The binder, a nanobody, covers a patch of a PadR family transcriptional regulator from Thermosulfidibacter takaii where two helices and a loop meet a pair of strands. The structures and all effects on binding described here come from computation, with nothing measured.

Target sequence: MYSKRIYIKDRKMSGILNQSYLMTLWILGQLLERPLHGYEILQKVRREPMWANLNPGGLYRILRDMERKGLVISQWSLGGGPPKRVYMVTDFGGRWFVQQRDVLKEHIQFLNGLLKSMEGGE

Starting nanobody: QVQLQESGGGLVQPGGSLRLSCAASGSISNRNNMGWYRQTPGNQRELVATIRLFGVLKYADSLKGRFTISRENAENTVYLQMNSLKPEDTAIYYCKYVQWFGDFSAVDYWGQGTQVTVSS

Predicted starting complex, target first:
């Protein structure tokens, strides 16, 4: 027997709370500090509890998507050791990041309101 | 090479204010981050505030609201306005400059530090 529930689909919230979107924003924030190798990004992302189990393939798919969208650029670093791919935020990526901050704040306000209604006004 | 000149530190009473400045000179590029860190004896340097690429600000959570970072139009000098100072803010304050290069590398430069002492 199917559970007949009304789907409440908030496209705004669904898009914002997407793990890929959130990780993209988080990575851009790190790259605003300095360029980073892919392995450095993986280590930093894994320090967040919500992404502690992220495998390397998952991260590199996100980085590839970010580059395809023009948010970052990358190149091989041929230093002393195996070649490593270095990522850097683009001008577009930085401007996009700043624009998303206000969008995220709006969704946080919505979620706070929802939480209050579920907890009886705490 | 980049040289950083810090100023504005000193002794101040609790509740007082100080304004730190840091001027960068030398081989300056248009892609850089500038900011402030502080250090107490026996501890690692901790973030206070930075202005990153595209003017993106970052503050240590505990200091937001009391401290404000700003930058001159030429982007070679940053300021840290410190209000409502507490004894816990006593530290050596270091200016940090991160220079970005076209080969996807970055180099950190540190100032000599300026002492801030908050004491009655």
């Amino acid at each position: 027997m199917y559970s007949k529930r009304i789907y409440i689909k908030d496209r705004k919230m669904s898009g914002i709370l997407n793990q890929s979107y959130l990780m993209t924003l988080w990575i851009l924030g790190q790259l605003l500090e300095r360029p980073l190798h892919g392995y450095e990004i993986l280590q930093k992302v894994r320090r967040e509890p919500m992404w502690a189990n992220l495998n390397p393939g998952g991260l590199y798919r996100i980085l590839r998507d970010m580059e395809r969208k023009g948010l970052v650029i990358s190149q091989w670093s041929l230093g002393g050791g195996p070649p490593k791919r270095v990522y850097m935020v683009t001008d577009f990526g930085g401007r996009w990041f700043v624009q998303q901050r206000d969008v995220l704040k709006e969704h946080i306000q919505f979620l706070n309101g929802l939480l209050k209604s579920m907890e009886g006004g705490e | 090479q980049v040289q950083l000149q810090e100023s504005g530190g000193g002794l101040v009473q609790p509740g007082g204010s100080l304004r730190l400045s840091c001027a960068a000179s030398g081989s300056i590029s248009n892609r850089n981050n500038m900011g402030w860190y502080r250090q107490t004896p026996g501890n690692q340097r901790e973030l206070v505030a930075t202005i990153r690429l595209f003017g993106v600000l970052k503050y240590a959570d505990s200091l937001k609201g009391r401290f404000t970072i700003s930058r001159e139009n030429a982007e070679n000098t940053v300021y840290l306005q410190m209000n409502s100072l507490k004894p816990e803010d006593t530290a050596i304050y270091y200016c940090k400059y991160v220079q970005w290069f076209g080969d996807f590398s970055a180099v950190d430069y540190w100032g000599q530090g300026t002492q801030v002492t908050v004491s009655s």

Numbering runs sequentially along each chain and follows no antibody scheme. Substitutions are always in the binder. At the start, its CDR1 reaches the target's Leu32, Glu33, Val89 and Asp91, CDR2 lies over the helices, and CDR3 spans the Arg34–Pro35 loop and the strands.

K58R + F104N scores far below the starting design. The binder's Lys58 (CDR2) had a salt bridge to the target's Glu33, and its Phe104 (CDR3) lay across the strand residues Ile73, Ser74, Gln75, Val86 and Met88. The variant cannot be placed reliably. Arginine keeps the charge, so losing the ring is the likelier cause, though the two are not separated.

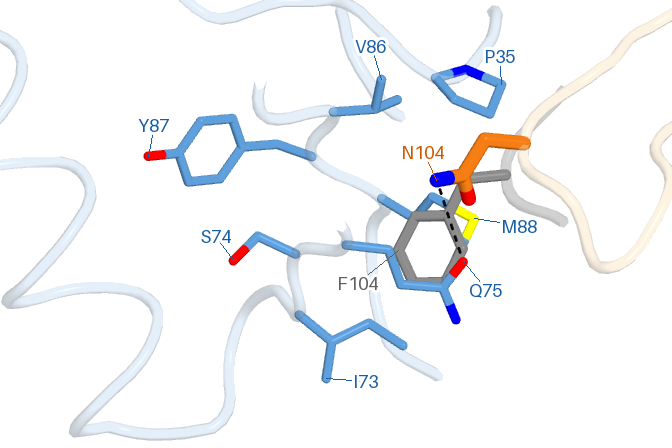
F104N near the target's Ile73, Gln75, Val86 and Met88, with the old side chain gray, the new one orange and target residues blue. The close-ups each come from a single predicted structure, whose polar contacts are dashed; only those that persist from model to model count as bonds in the text.

F54D is predicted to impair binding severely. Phe54 in CDR2 rested on the target's Leu32, Asp91 and Gly94, and with aspartate no dependable pose emerges. The substitution removes nonpolar surface and probably puts a negative charge beside Asp91.

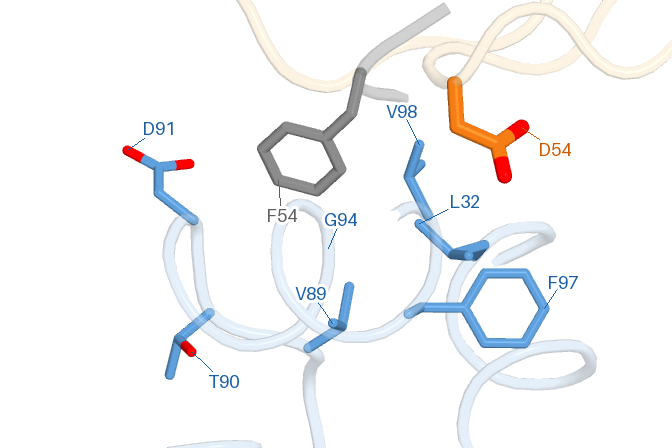
F54D with the target's Leu32, Asp91 and Gly94.

F104S + D108N is inferior to the starting design by the score. The binder shifts, and Ser104 now hydrogen-bonds with the target's Arg34 and Glu40 and touches Leu36 and Val86. Asn108 in CDR3 lacks the salt bridge that aspartate made with the target's Arg34, and the one from the binder's Arg31 to Asp91 also goes. The new polar contacts apparently do not make up for these losses.

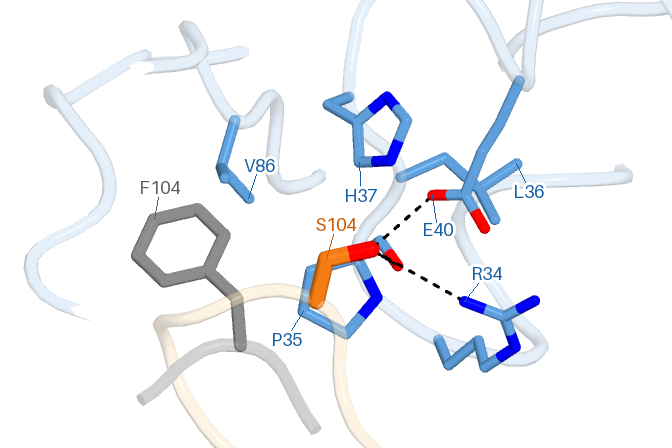
F104S near the target's Arg34, Leu36, Glu40 and Val86, with the old binder laid onto the new pose.

With D103V + D108N, the design scores far below the start. The model finds no convincing placement after removing two acidic CDR3 residues: Asp103, whose backbone bonded to the target's Gln75, and Asp108, the partner of Arg34. Valine could in principle make the same backbone bond, so the contacts only partly explain the result.

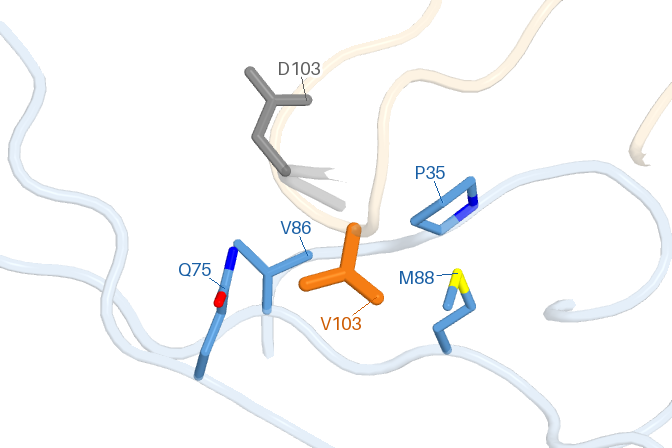
D103V near the target's Gln75, Val86 and Met88, with the variant laid onto the earlier pose.

R52L is predicted to strengthen binding and becomes the best design so far. Arg52 in CDR2 had a salt bridge to the target's Glu33 and a hydrogen bond to the backbone of Gly29. Leucine gives up both but still sits against Leu32 and Glu33, while the binder's Lys58 settles closer onto Glu33. A compact nonpolar side chain may suit this spot because Lys58 already pairs with the charge.

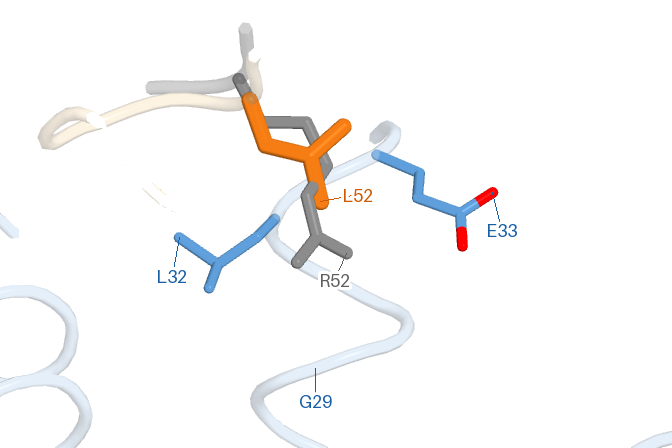
R52L with the target's Gly29, Leu32 and Glu33.

V98D + F104H scores below the R52L design. The binder's Val98 (CDR3) only grazed the target's Glu33 and Arg34, and aspartate finds no lasting partner. His104 touches the target's His37 and Val86 but leaves most of the strand surface, and the binder's Trp100 loses Leu32 and Met88. Reduced nonpolar coverage is a plausible cause.

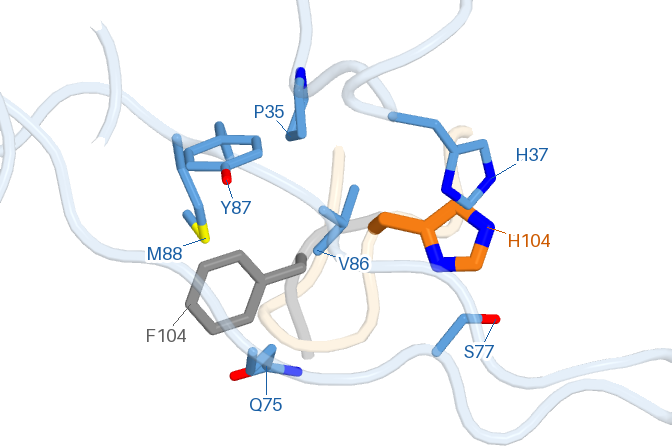
F104H with the target's His37, Gln75, Val86 and Met88.

F54A + S105F is predicted to weaken binding relative to the R52L design. Ala54 reaches only the target's Gly94, giving up Leu32 and Asp91. Phe105 in CDR3 merely brushes Pro35, as serine did. Together with F54D, this suggests that position 54 needs nonpolar bulk.

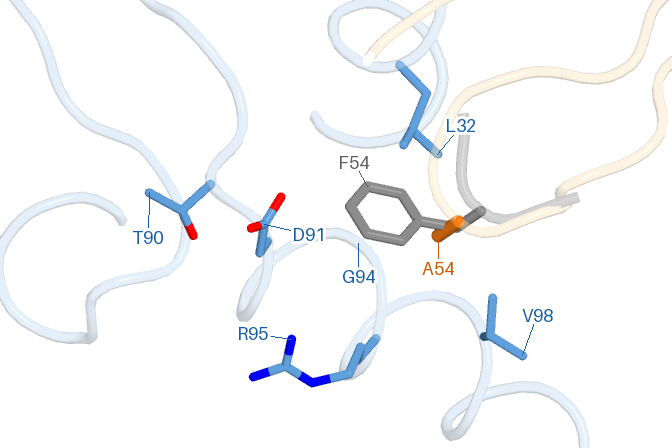
F54A with the target's Leu32, Asp91 and Gly94.

By the score, L52F + F104A is far inferior to the best design so far. Phe52 meets the target's Leu32 and Glu33 as leucine did, but the binder's Lys58 no longer lies snugly on Glu33. Ala104 touches Pro35, Gln75, Val86 and Met88 while losing Ile73, Ser74 and Tyr87. A methyl group probably covers too little of the strands.

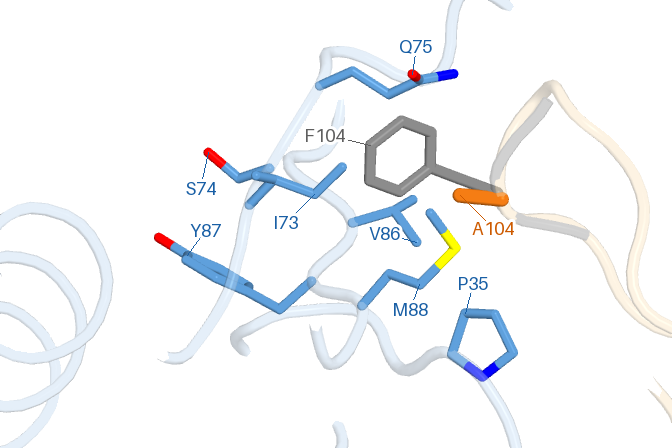
F104A with the target's Ile73, Gln75, Val86, Tyr87 and Met88.

R31L + L52A is predicted to diminish binding sharply. It removes the salt bridge from Arg31 in CDR1 to the target's Asp91 and shortens the side chain that covered Leu32 and Glu33. The pose becomes uncertain, and either loss could be responsible.

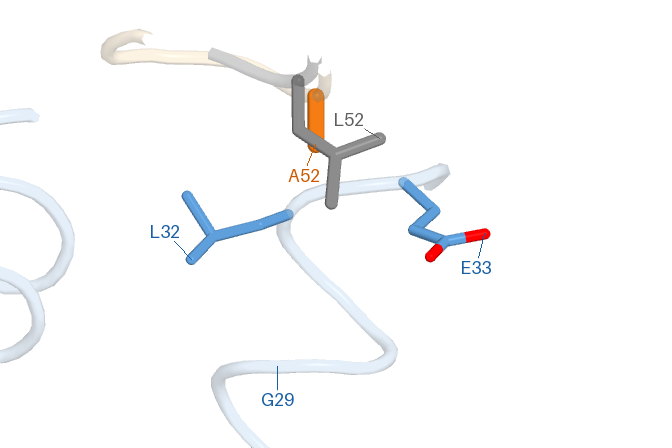
L52A with the target's Gly29, Leu32 and Glu33.

F101Y + A106V scores above the R52L design, and both CDR3 substitutions are carried forward. Val106 extends alanine's contact with the target's Arg34 to Pro35, whose ring suits a small nonpolar partner. Tyr101, like phenylalanine, only skims Meth88's side of the patch. The gain comes even though the binder's Asp108 loses its salt bridge to Arg34 and Trp100 leaves Val89. Valine makes the more visible change, but neither substitution is tested alone.

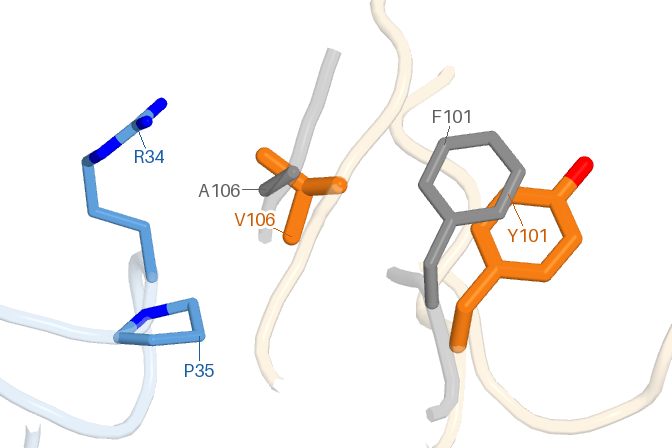
A106V and F101Y with the target's Arg34 and Pro35.

V98R + W100F is predicted to improve binding further, and both join the best design so far. The binder's Arg98 reaches the backbone of the target's Glu33 with a hydrogen bond, where valine had no stable contact. Phe100 stays on Glu33, Arg34 and Pro35 but gives up tryptophan's contacts with Leu32 and Met88. Elsewhere the binder's Leu53 meets Leu32, Arg31 and Asp103 regain their hydrogen bonds to Val89 and Gln75, and Val106 leaves Arg34. The new bond, the smaller ring or both may let the loops seat better.

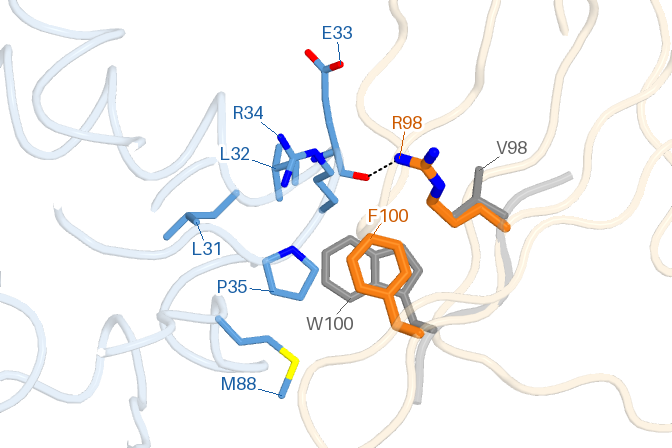
W100F and V98R with the target's Leu32, Glu33, Arg34, Pro35 and Met88.

L53Y + F104Y scores far below that design. Tyr53 in CDR2 keeps leucine's contact with the target's Leu32. Tyr104 keeps all the strand contacts and adds Pro35 and a hydrogen bond to the backbone of Ser74. The contacts do not explain the drop.

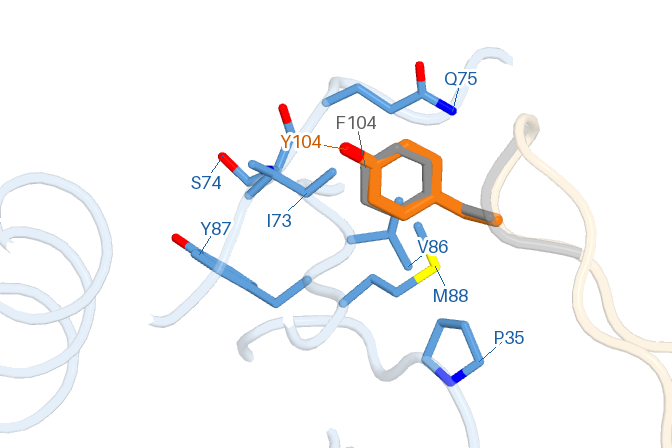
F104Y with the target's Pro35, Ile73, Ser74, Val86 and Met88.

F100N + F104Y is inferior by the score to the best design so far. Asn100 has only glancing contact with the target's Glu33, Arg34 and Pro35, which the ring covered, while Tyr104 again spans the strands. Poorer cover of the loop is a reasonable explanation, but the tyrosine may contribute.

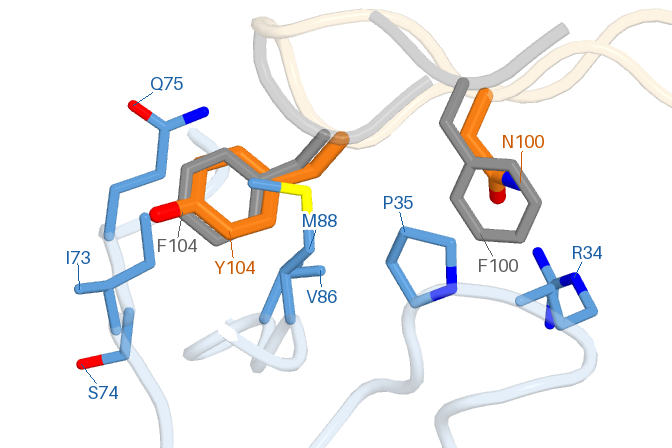
F104Y and F100N with the target's Arg34, Pro35, Ile73, Val86 and Met88.

L52F alone is predicted to impair binding. The ring touches the target's Leu32 and Glu33 just as leucine does, but the binder's Leu53, Lys58 and Val106 lose close contact with Leu32, Glu33 and Pro35, respectively. New contacts from Phe54 to Val89 and Phe104 to Pro35 do not compensate. The extra bulk seems to disturb the neighbors.

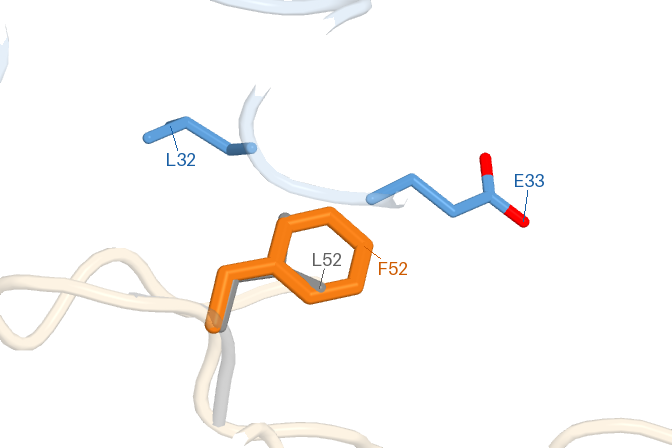
L52F with the target's Leu32 and Glu33.

L52K + F104W is predicted to weaken binding greatly. Lys52 exchanges leucine's nonpolar contacts for a salt bridge to the target's Glu33, and Trp104 covers the strands and Pro35. Meanwhile the binder's Arg31 and Asn33 lose their hydrogen bonds to the backbones of Val89 and Glu33. Either substitution could be unsettling CDR1, although a positive charge at 52 also fared worse than leucine earlier.

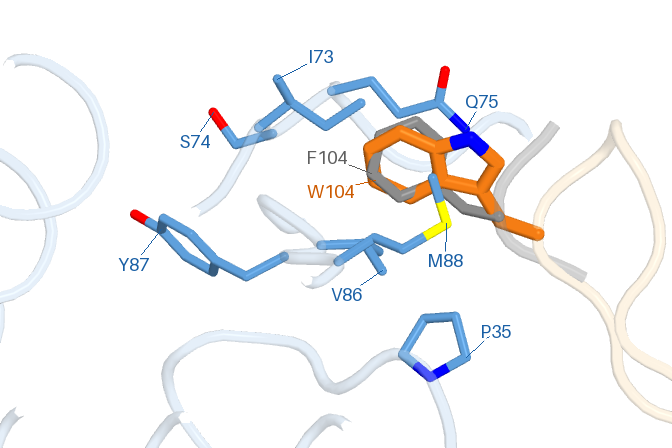
F104W with the target's Pro35, Ile73, Val86, Tyr87 and Met88.

The best design overall carries R52L + V98R + W100F + F101Y + A106V. It scores far above the start, and its interface is predicted with confidence.

Final nanobody: QVQLQESGGGLVQPGGSLRLSCAASGSISNRNNMGWYRQTPGNQRELVATILLFGVLKYADSLKGRFTISRENAENTVYLQMNSLKPEDTAIYYCKYRQFYGDFSVVDYWGQGTQVTVSS

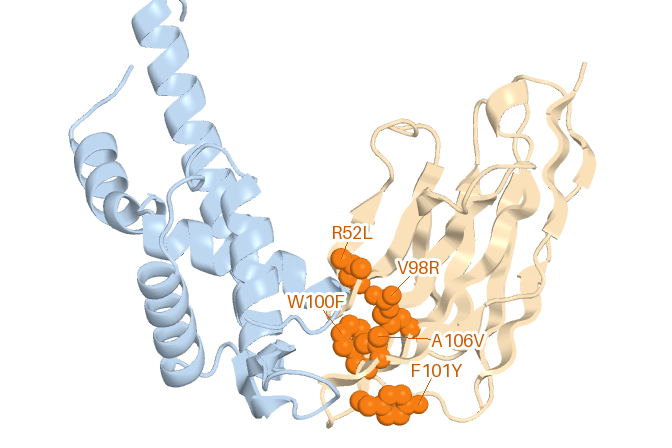
The final complex, with the target pale blue, the binder pale orange and side chains that differ from the start as orange spheres.

The predictions favor a binder that covers three areas of this target with nonpolar side chains. On the helices around Leu32 and Gly94, that means leucine at binder position 52 and phenylalanine at 54, flanked by Leu53 and Val56. On the Arg34–Pro35 loop, it means phenylalanine at 100 and valine at 106, each introduced as part of a pair. On the strands, it means phenylalanine at 104: every variant replacing it scores lower, although each also carries another substitution.

The favored polar contacts run from the binder's Arg31 to the target's Asp91 and Val89, from Lys58 to Glu33, from Asn33 and Arg98 to the backbone around Glu33, and from the backbone of Asp103 to Gln75. The predictions argue against a small or acidic residue at 54, an aromatic or positively charged one at 52, and giving up nonpolar cover for an extra polar contact.